Client: An aspartate sits on a loop at this site, near a proline and a patch of helical surface. The target is an HTH hxlR-type domain-containing protein from Theionarchaea archaeon DG-70, and the binder is a nanobody.

Target: MIGNEGEKDGMTGKRNKNFLKLLGSKGTADILLYLEEHGATQHKEFDLPISRFTLDERLRQLLKFGLITHRLTRENVKKEWYEITDAGRKTVKHLKRLIEISAPTKAGREDE

Starting nanobody: QVQLQESGGGLVQAGGSLRLTCALSERNPRIKVYGWFRQPPGKEREFVASLITSFEITHYTDSVKGRFTISRDNAENTLYLQMNSLKTEDTAVYYCAASRWVLAVDASDFAYWGQGTQVTVSS

Co-folded model of the target and the binder:
Amino acid sequence: MIGNEGEKDGMTGKRNKNFLKLLGSKGTADILLYLEEHGATQHKEFDLPISRFTLDERLRQLLKFGLITHRLTRENVKKEWYEITDAGRKTVKHLKRLIEISAPTKAGREDE
Amino acid sequence: QVQLQESGGGLVQAGGSLRLTCALSERNPRIKVYGWFRQPPGKEREFVASLITSFEITHYTDSVKGRFTISRDNAENTLYLQMNSLKTEDTAVYYCAASRWVLAVDASDFAYWGQGTQVTVSS
């Protein structure tokens, strides 16, 4: 019990900061939207304007936070694919709302 | 490769209106953001307006809010910029742009550009 709660609190704060950094990172929203539109997607099928290195890094981070899942079968033909989770879909929904808040549609209200 | 073509520029008196049109050479569902940028005489290109297609969210630079409206025709793959209550400081070459990045904001986030159309607002 000694010291573990302090470490968990510090790691929870770092986890939250890292999650927010991921949401703002290049490619994150694009990957989530891609999976929402196309469903199960193999690694090679992502049609996004990002490098393979960036794609791999974002997929790793999205998996870590549970916004996507990765399936692999090893029967007679290897198949792998990514899918968006319920948490990933909720994240996209909230991300849209956050972007709307920053948008100037009705913030400068036309009272006329 | 997506090609963009602006039209509708010209000379207009202050207080007047113009509608700019940007035609894409083909329908491209991979475009996530359309944008308008402008380059005033002797100045760097600056952001004017954007439309995030999947969210239907628009964003405007402060100097044009309430006067300019970005929109698109879903069927014709065409982007518009309606410019009302024009001021002399709106004089610039206007460019339409497109991005495959859903969070594109700065000019560097846009990979597809038109050649520009001149808008001149006289007092």

Consultant: Every structure and outcome here comes from computation, not measurement. Numbering is sequential along each chain, with no antibody scheme. Edited residues are always the nanobody's, and each variant is compared with the working design, the best so far.

Client: Take lysine 32 to asparagine, isoleucine 57 to arginine and arginine 100 to alanine. Lys32 in CDR1 pairs with target Glu37, Ile57 in CDR2 rests on target Ile99 and Glu100, and Arg100 in CDR3 holds that aspartate, Asp47.

Consultant: The variant is predicted to bind worse. It has no reliable pose, perhaps because two salt bridges go while a charge replaces a hydrophobic contact.

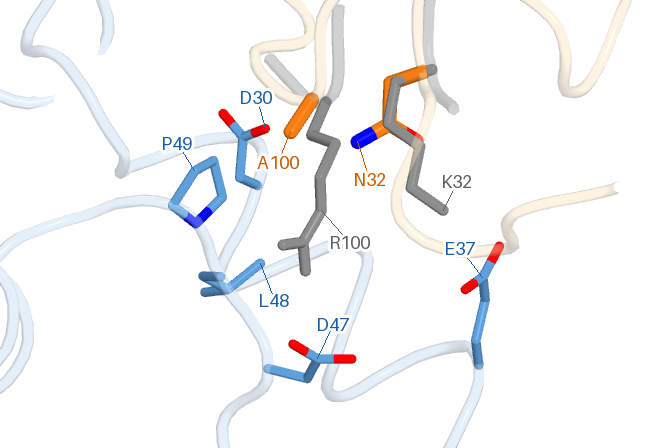
Arginine 100 to alanine and lysine 32 to asparagine, overlaid on the earlier pose near target Asp47 and Glu37, with old side chains gray, new ones orange and target residues blue. Each close-up shows one of several predicted models, with close polar atoms joined by dashes; the description keeps to bonds found in a majority of the models.

Client: What about phenylalanine 55 to tryptophan and threonine 58 to isoleucine, in CDR2? Phe55 lies against target Leu33, Lys96 and Ile99; Thr58 grazes target Ala103 and Thr105.

Consultant: Predicted affinity is much higher, and this becomes the working design. Trp55 covers Leu33 and Lys96, while Ile58 stays peripheral. The larger ring may fit the helical surface better, though the contacts don't explain the gain.

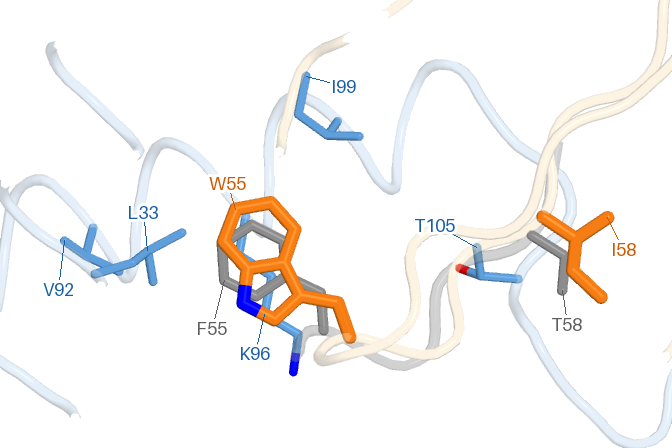
Phenylalanine 55 to tryptophan and threonine 58 to isoleucine, with target Leu33, Lys96 and Thr105.

Client: And histidine 59 to glycine, arginine 100 to lysine and tryptophan 101 to phenylalanine? His59 meets target Ala103, Arg100 holds Asp47, and Trp101 spans target Lys26, Gly27, Pro49 and Ile50.

Consultant: That is computed to be strongly unfavorable. The placement is uncertain; shrinking three contacting side chains probably removes too much support.

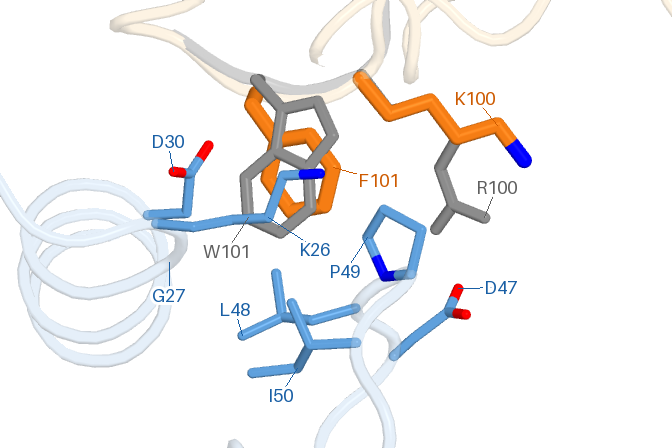
Tryptophan 101 to phenylalanine and arginine 100 to lysine, with target Lys26, Asp47 and Pro49.

Client: Consider lysine 32 to glutamine, isoleucine 52 to arginine and leucine 103 to valine. Lys32 now only brushes target Asp30 and Glu37, Ile52 skims target Ile99, and Leu103 sits against target Ala29 and Ile99.

Consultant: Predicted affinity is lower. The nanobody shifts, gaining contact with target Pro104, and Arg52 leans on Ile99. However, the shorter Val103 hardly reaches its partners, which may outweigh those gains.

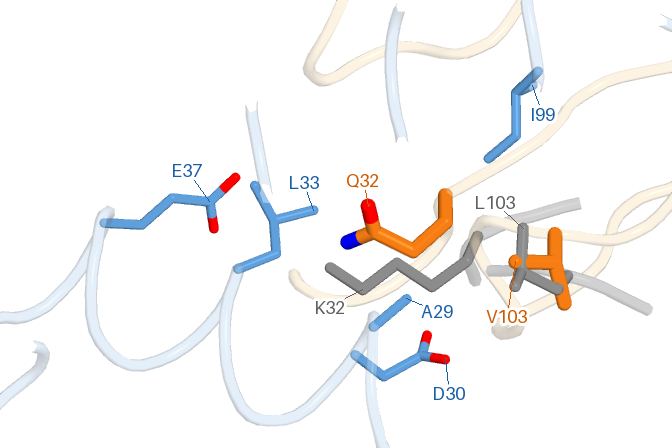
Leucine 103 to valine and lysine 32 to glutamine, with target Ala29, Asp30 and Ile99.

Client: How about tryptophan 55 to phenylalanine, isoleucine 58 to threonine and serine 99 to threonine? Trp55 covers target Leu33 and Lys96, Ile58 is peripheral, and Ser99 has no regular partner.

Consultant: It is predicted to bind much worse, with no dependable pose. This is the starting sequence plus Thr99, so undoing the earlier gain may be explanation enough, though the branched side chain could also disturb CDR3.

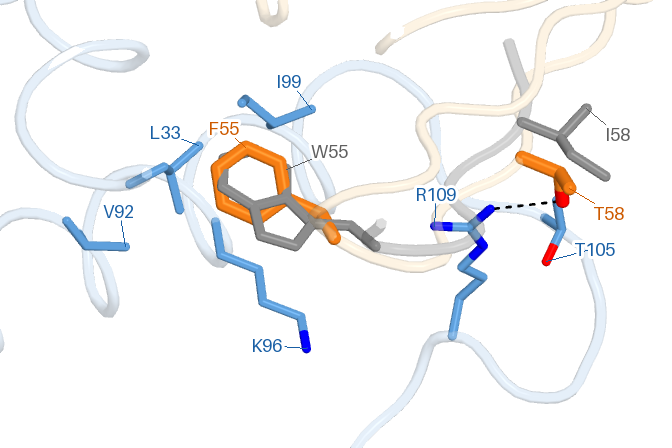
Tryptophan 55 to phenylalanine and isoleucine 58 to threonine, with target Leu33, Lys96 and Thr105.

Client: Isoleucine 57 to phenylalanine, isoleucine 58 to tyrosine and histidine 59 to phenylalanine? That stretch runs along target Ile99, Glu100 and Ala103.

Consultant: The set is computed to be unfavorable. Phe57 adds target Lys96, Tyr58 reaches target Lys106, and nanobody Asp109 pairs with target Lys26, so the contacts leave the decline unexplained.

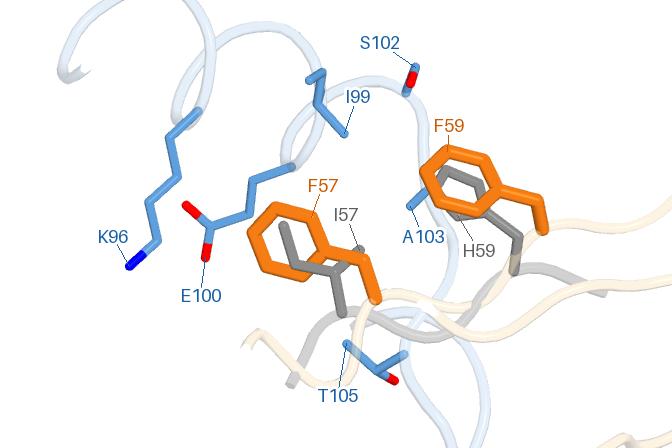
Isoleucine 57 to phenylalanine and histidine 59 to phenylalanine, with target Lys96, Ile99 and Ala103.

Client: What of tryptophan 55 to glutamate and valine 102 to arginine? Both old residues touch target Leu33; Val102 also meets target Ala29 and hydrogen-bonds through its backbone to target Asp30.

Consultant: Predicted affinity is far lower. No clear pose emerges, plausibly because charged groups are costly to bury against this hydrophobic patch.

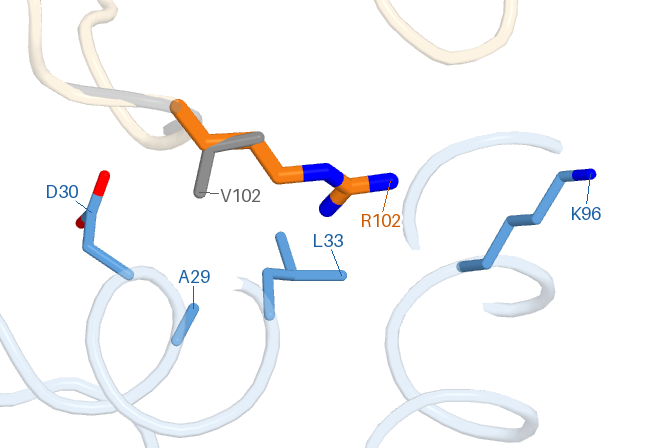
Valine 102 to arginine, overlaid on the earlier pose near target Ala29, Asp30 and Leu33.

Client: Then serine 54 to lysine and tryptophan 101 to glutamate? Ser54 has no lasting contact, while Trp101 spans target Lys26, Gly27, Pro49 and Ile50.

Consultant: This variant is predicted to bind better, and both edits are kept. Lys54 lies against target Leu33, and Glu101 trades the ring's packing for a salt bridge with Lys26. Either could account for the gain.

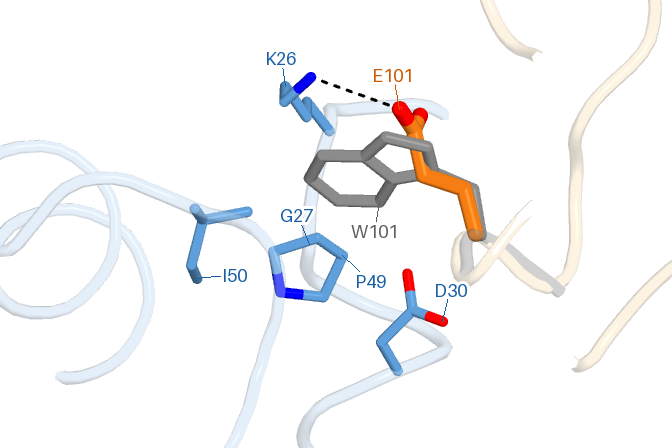
Tryptophan 101 to glutamate, with target Lys26, Pro49 and Ile50.

Client: Lysine 54 to valine with arginine 100 to lysine? Lys54 touches target Leu33; Arg100 engages target Pro49 and both the side chain and backbone of Asp47.

Consultant: The pair is computed to be strongly unfavorable. Val54 scarcely reaches Leu33, and Lys100 keeps only Pro49. Charge alone seems insufficient there: arginine offers more reach and more hydrogen-bond donors.

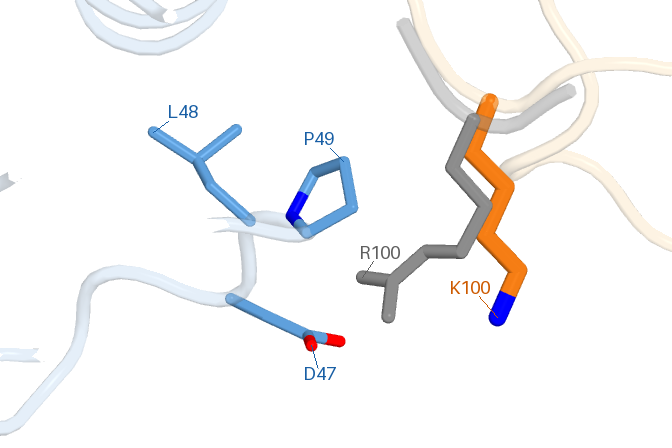
Arginine 100 to lysine, with target Asp47, Leu48 and Pro49.

Client: And isoleucine 58 to serine with leucine 103 to valine? Ile58 grazes target Ala103 and Thr105; Leu103 rests on target Ala29 and Ile99.

Consultant: Predicted affinity is much lower. Ser58 loses Thr105, while Val103 loses Ile99 and only brushes Ala29. Valine again looks too short, though neither variant isolates it.

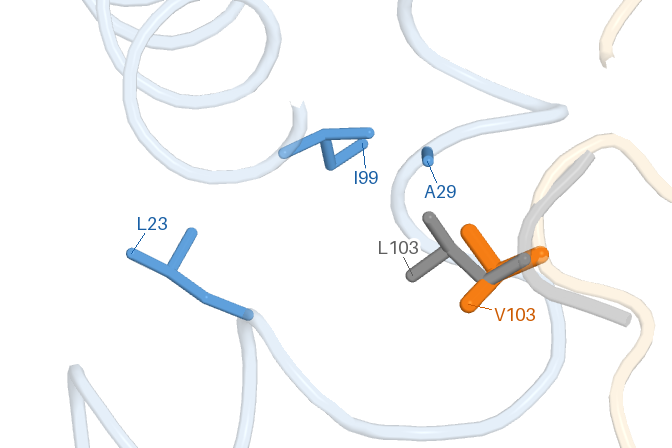
Leucine 103 to valine, with target Leu23, Ala29 and Ile99.

Client: Take arginine 30 to tyrosine, lysine 54 to tyrosine and glutamate 56 to aspartate. Arg30 in CDR1 pairs with target Asp47, Lys54 meets Leu33, and Glu56 skims target Lys106.

Consultant: It is predicted to bind far worse. Tyr54 keeps Leu33 and nanobody Lys32 regains target Glu37, but Asp56 loses contact and Tyr30 cannot form the Asp47 salt bridge, which probably contributes.

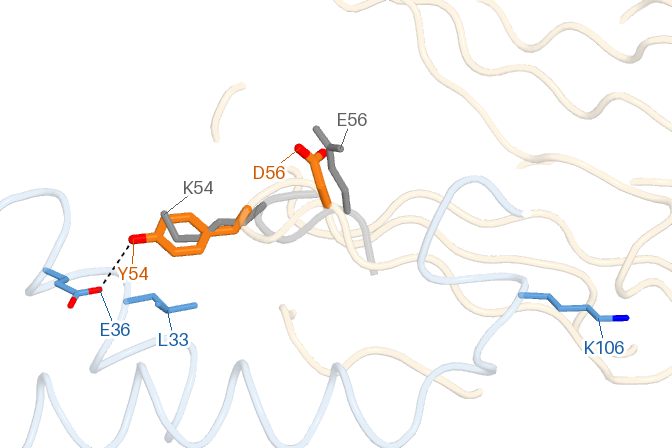
Lysine 54 to tyrosine and glutamate 56 to aspartate, with target Leu33 and Lys106.

Client: Arginine 30 to histidine and histidine 59 to isoleucine? Arg30 pairs with target Asp47; His59 touches target Ala103 and now hydrogen-bonds to target Ser102.

Consultant: Predicted affinity is far lower. Only faint contacts with Asp47 and Ala103 remain at those positions. Histidine is shorter than arginine and mostly neutral, and isoleucine's side chain cannot hydrogen-bond, so both losses may matter.

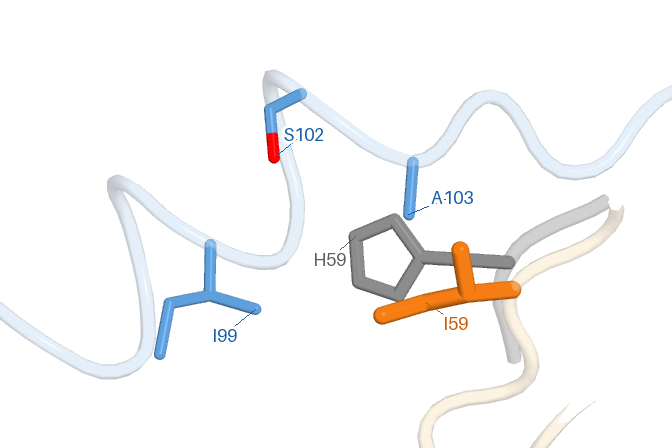
Histidine 59 to isoleucine, with target Ile99, Ser102 and Ala103.

Client: In CDR3, what about arginine 100 to tyrosine, glutamate 101 to arginine and valine 102 to asparagine? Their target partners include Asp47, Lys26 and Leu33, respectively.

Consultant: That is computed to be highly unfavorable, and the pose is unresolved. Likely causes are two broken charge pairs and a polar amide facing hydrophobic surface.

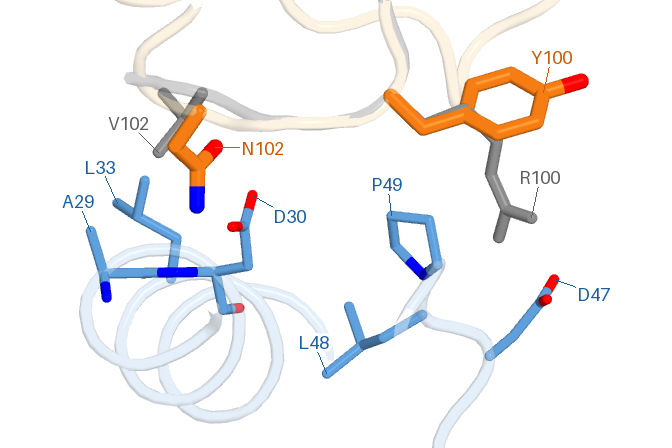
Valine 102 to asparagine and arginine 100 to tyrosine, overlaid on the earlier pose near target Leu33 and Asp47.

Client: Lysine 32 to tyrosine and tryptophan 55 to aspartate? Lys32 brushes target Asp30 and Glu37; Trp55 currently covers target Leu33, Lys96 and Ile99.

Consultant: The variant is predicted to bind much worse and cannot be placed reliably. As with glutamate, an acid at position 55 probably cannot replace the ring's broad nonpolar face.

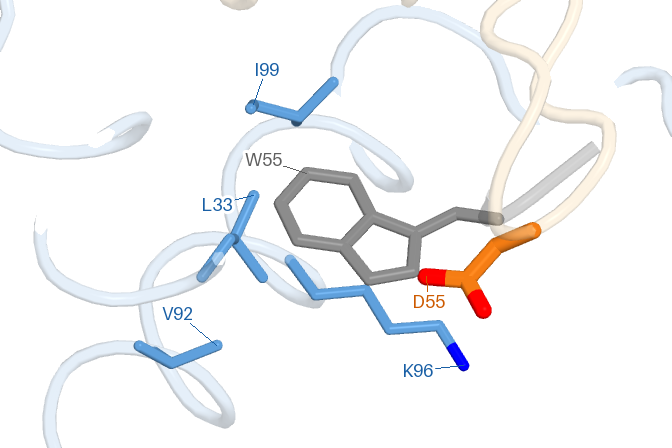
Tryptophan 55 to aspartate, overlaid on the earlier pose near target Leu33, Lys96 and Ile99.

Client: Consider lysine 32 to arginine, tryptophan 55 to glutamine and valine 102 to phenylalanine. Lys32 grazes target Glu37, while Trp55 and Val102 share target Leu33.

Consultant: Predicted affinity is much lower. In a shifted pose, nanobody Arg32 and Lys54 both pair with Glu37, but Gln55 retains only target Lys96. Phe102 keeps the backbone bond to target Asp30. Losing the ring at 55, or adding bulk at 102, may outweigh the new salt bridges.

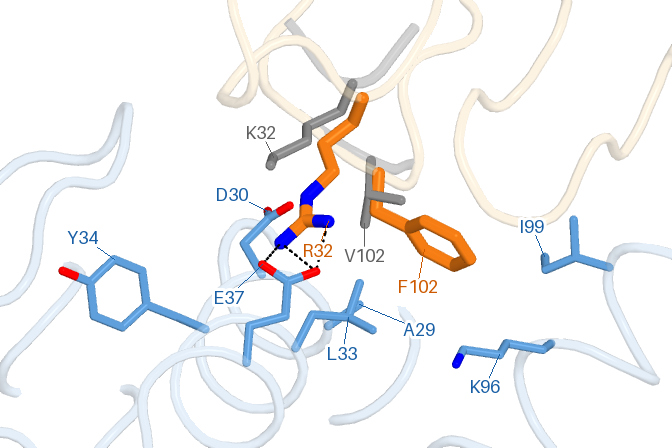
Valine 102 to phenylalanine and lysine 32 to arginine, with target Ala29, Leu33 and Glu37.

Client: What of lysine 54 to isoleucine, histidine 59 to tyrosine and arginine 100 to phenylalanine? Their target partners include Leu33, Ser102 and Asp47, respectively.

Consultant: That is computed to be strongly unfavorable, with no settled pose. Phenylalanine cannot reproduce the bonds to Asp47, a likely contributor.

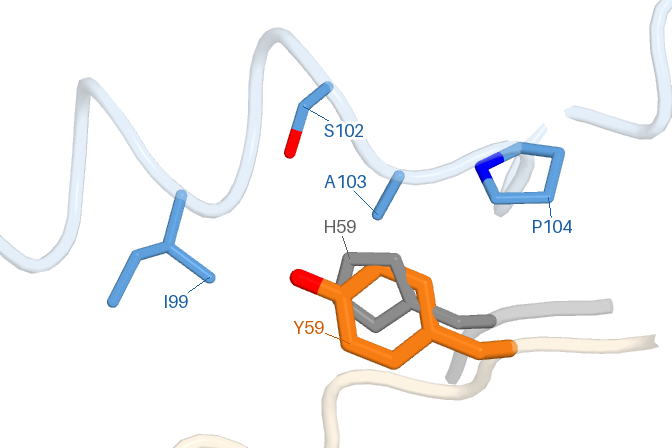
Histidine 59 to tyrosine, with target Ser102, Ala103 and Pro104.

Client: How about asparagine 28 to aspartate, lysine 32 to arginine and aspartate 106 to arginine? Only Lys32 regularly touches the target, lightly, at Asp30 and Glu37.

Consultant: This is computed to be favorable, and all three join the working design. Arg32 meets target Leu33 and pairs with Glu37, which nanobody Lys54 also engages. Those bridges plausibly help now that Trp55 and Val102 remain. Asp28 and Arg106 have no steady partners, though they could act indirectly.

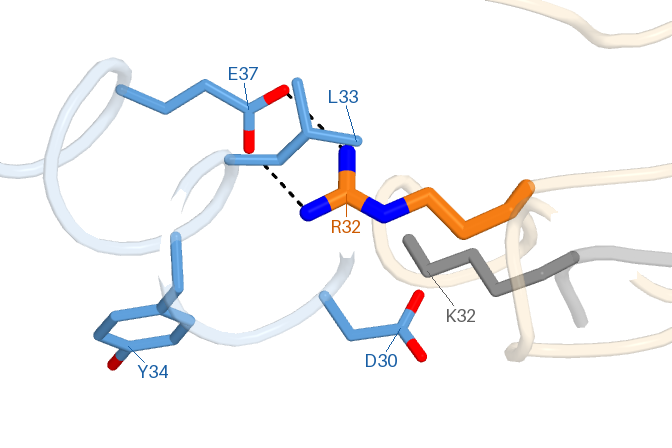
Lysine 32 to arginine, with target Asp30, Leu33 and Glu37.

Client: And threonine 53 to isoleucine, glutamate 101 to tyrosine and valine 105 to leucine? Only Glu101 has a steady partner, target Lys26.

Consultant: Predicted affinity is higher, and the edits carry forward. The pose shifts, with Tyr101 lying against target Lys26, Pro49 and Ile50 and hydrogen-bonding to the Pro49 backbone. A ring with a polar tip seems to suit that loop, although Ile53 and Leu105, still off the interface, may contribute.

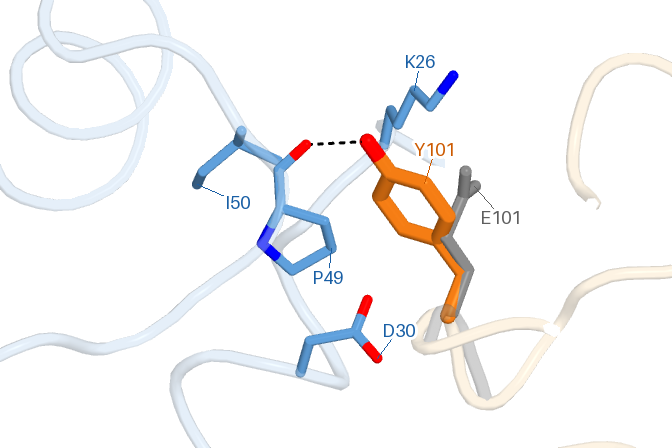
Glutamate 101 to tyrosine, with target Lys26, Pro49 and Ile50.

Client: Arginine 32 to lysine and arginine 100 to lysine? They pair with target Glu37 and Asp47, respectively.

Consultant: It is predicted to bind far worse. Both salt bridges disappear, as does the one from nanobody Lys54 to Glu37, and Lys100 keeps only target Pro49. Since charge is unchanged, arginine's reach and geometry probably matter.

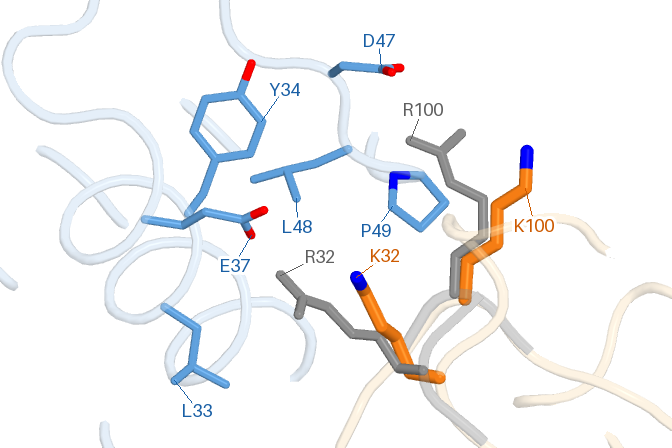
Arginine 100 to lysine and arginine 32 to lysine, with target Asp47 and Glu37.

Client: Which design is best overall?

Consultant: The working design carrying Tyr101, which has a confidently modelled interface and is predicted to bind far better than the start: QVQLQESGGGLVQAGGSLRLTCALSERDPRIRVYGWFRQPPGKEREFVASLIIKWEIIHYTDSVKGRFTISRDNAENTLYLQMNSLKTEDTAVYYCAASRYVLALRASDFAYWGQGTQVTVSS

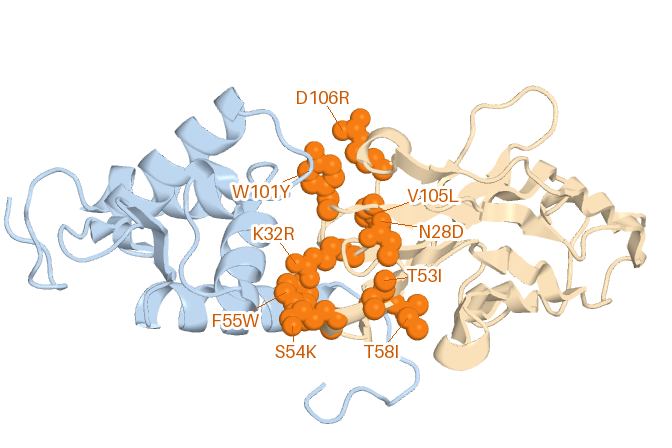
The final complex, target pale blue and nanobody pale orange, with side chains that differ from the start as orange spheres.

Client: What does this target want from a binder?

Consultant: The predictions favor a hydrophobic center flanked by salt bridges. On the nanobody, that means tryptophan at 55 and aliphatic residues at 57, 102 and 103, covering the helical surface around target Ala29, Leu33 and Ile99. They favor arginines at 30 and 100 for target Asp47, and Arg32 with Lys54 for target Glu37. Position 101 accepts varied chemistry, with tyrosine in the best design, and histidine stays at 59.

They disfavor polar replacements at 55 or 102, a shorter side chain at 103, and lysine standing in for Arg100. Because edits always come in groups, each preference remains an inference.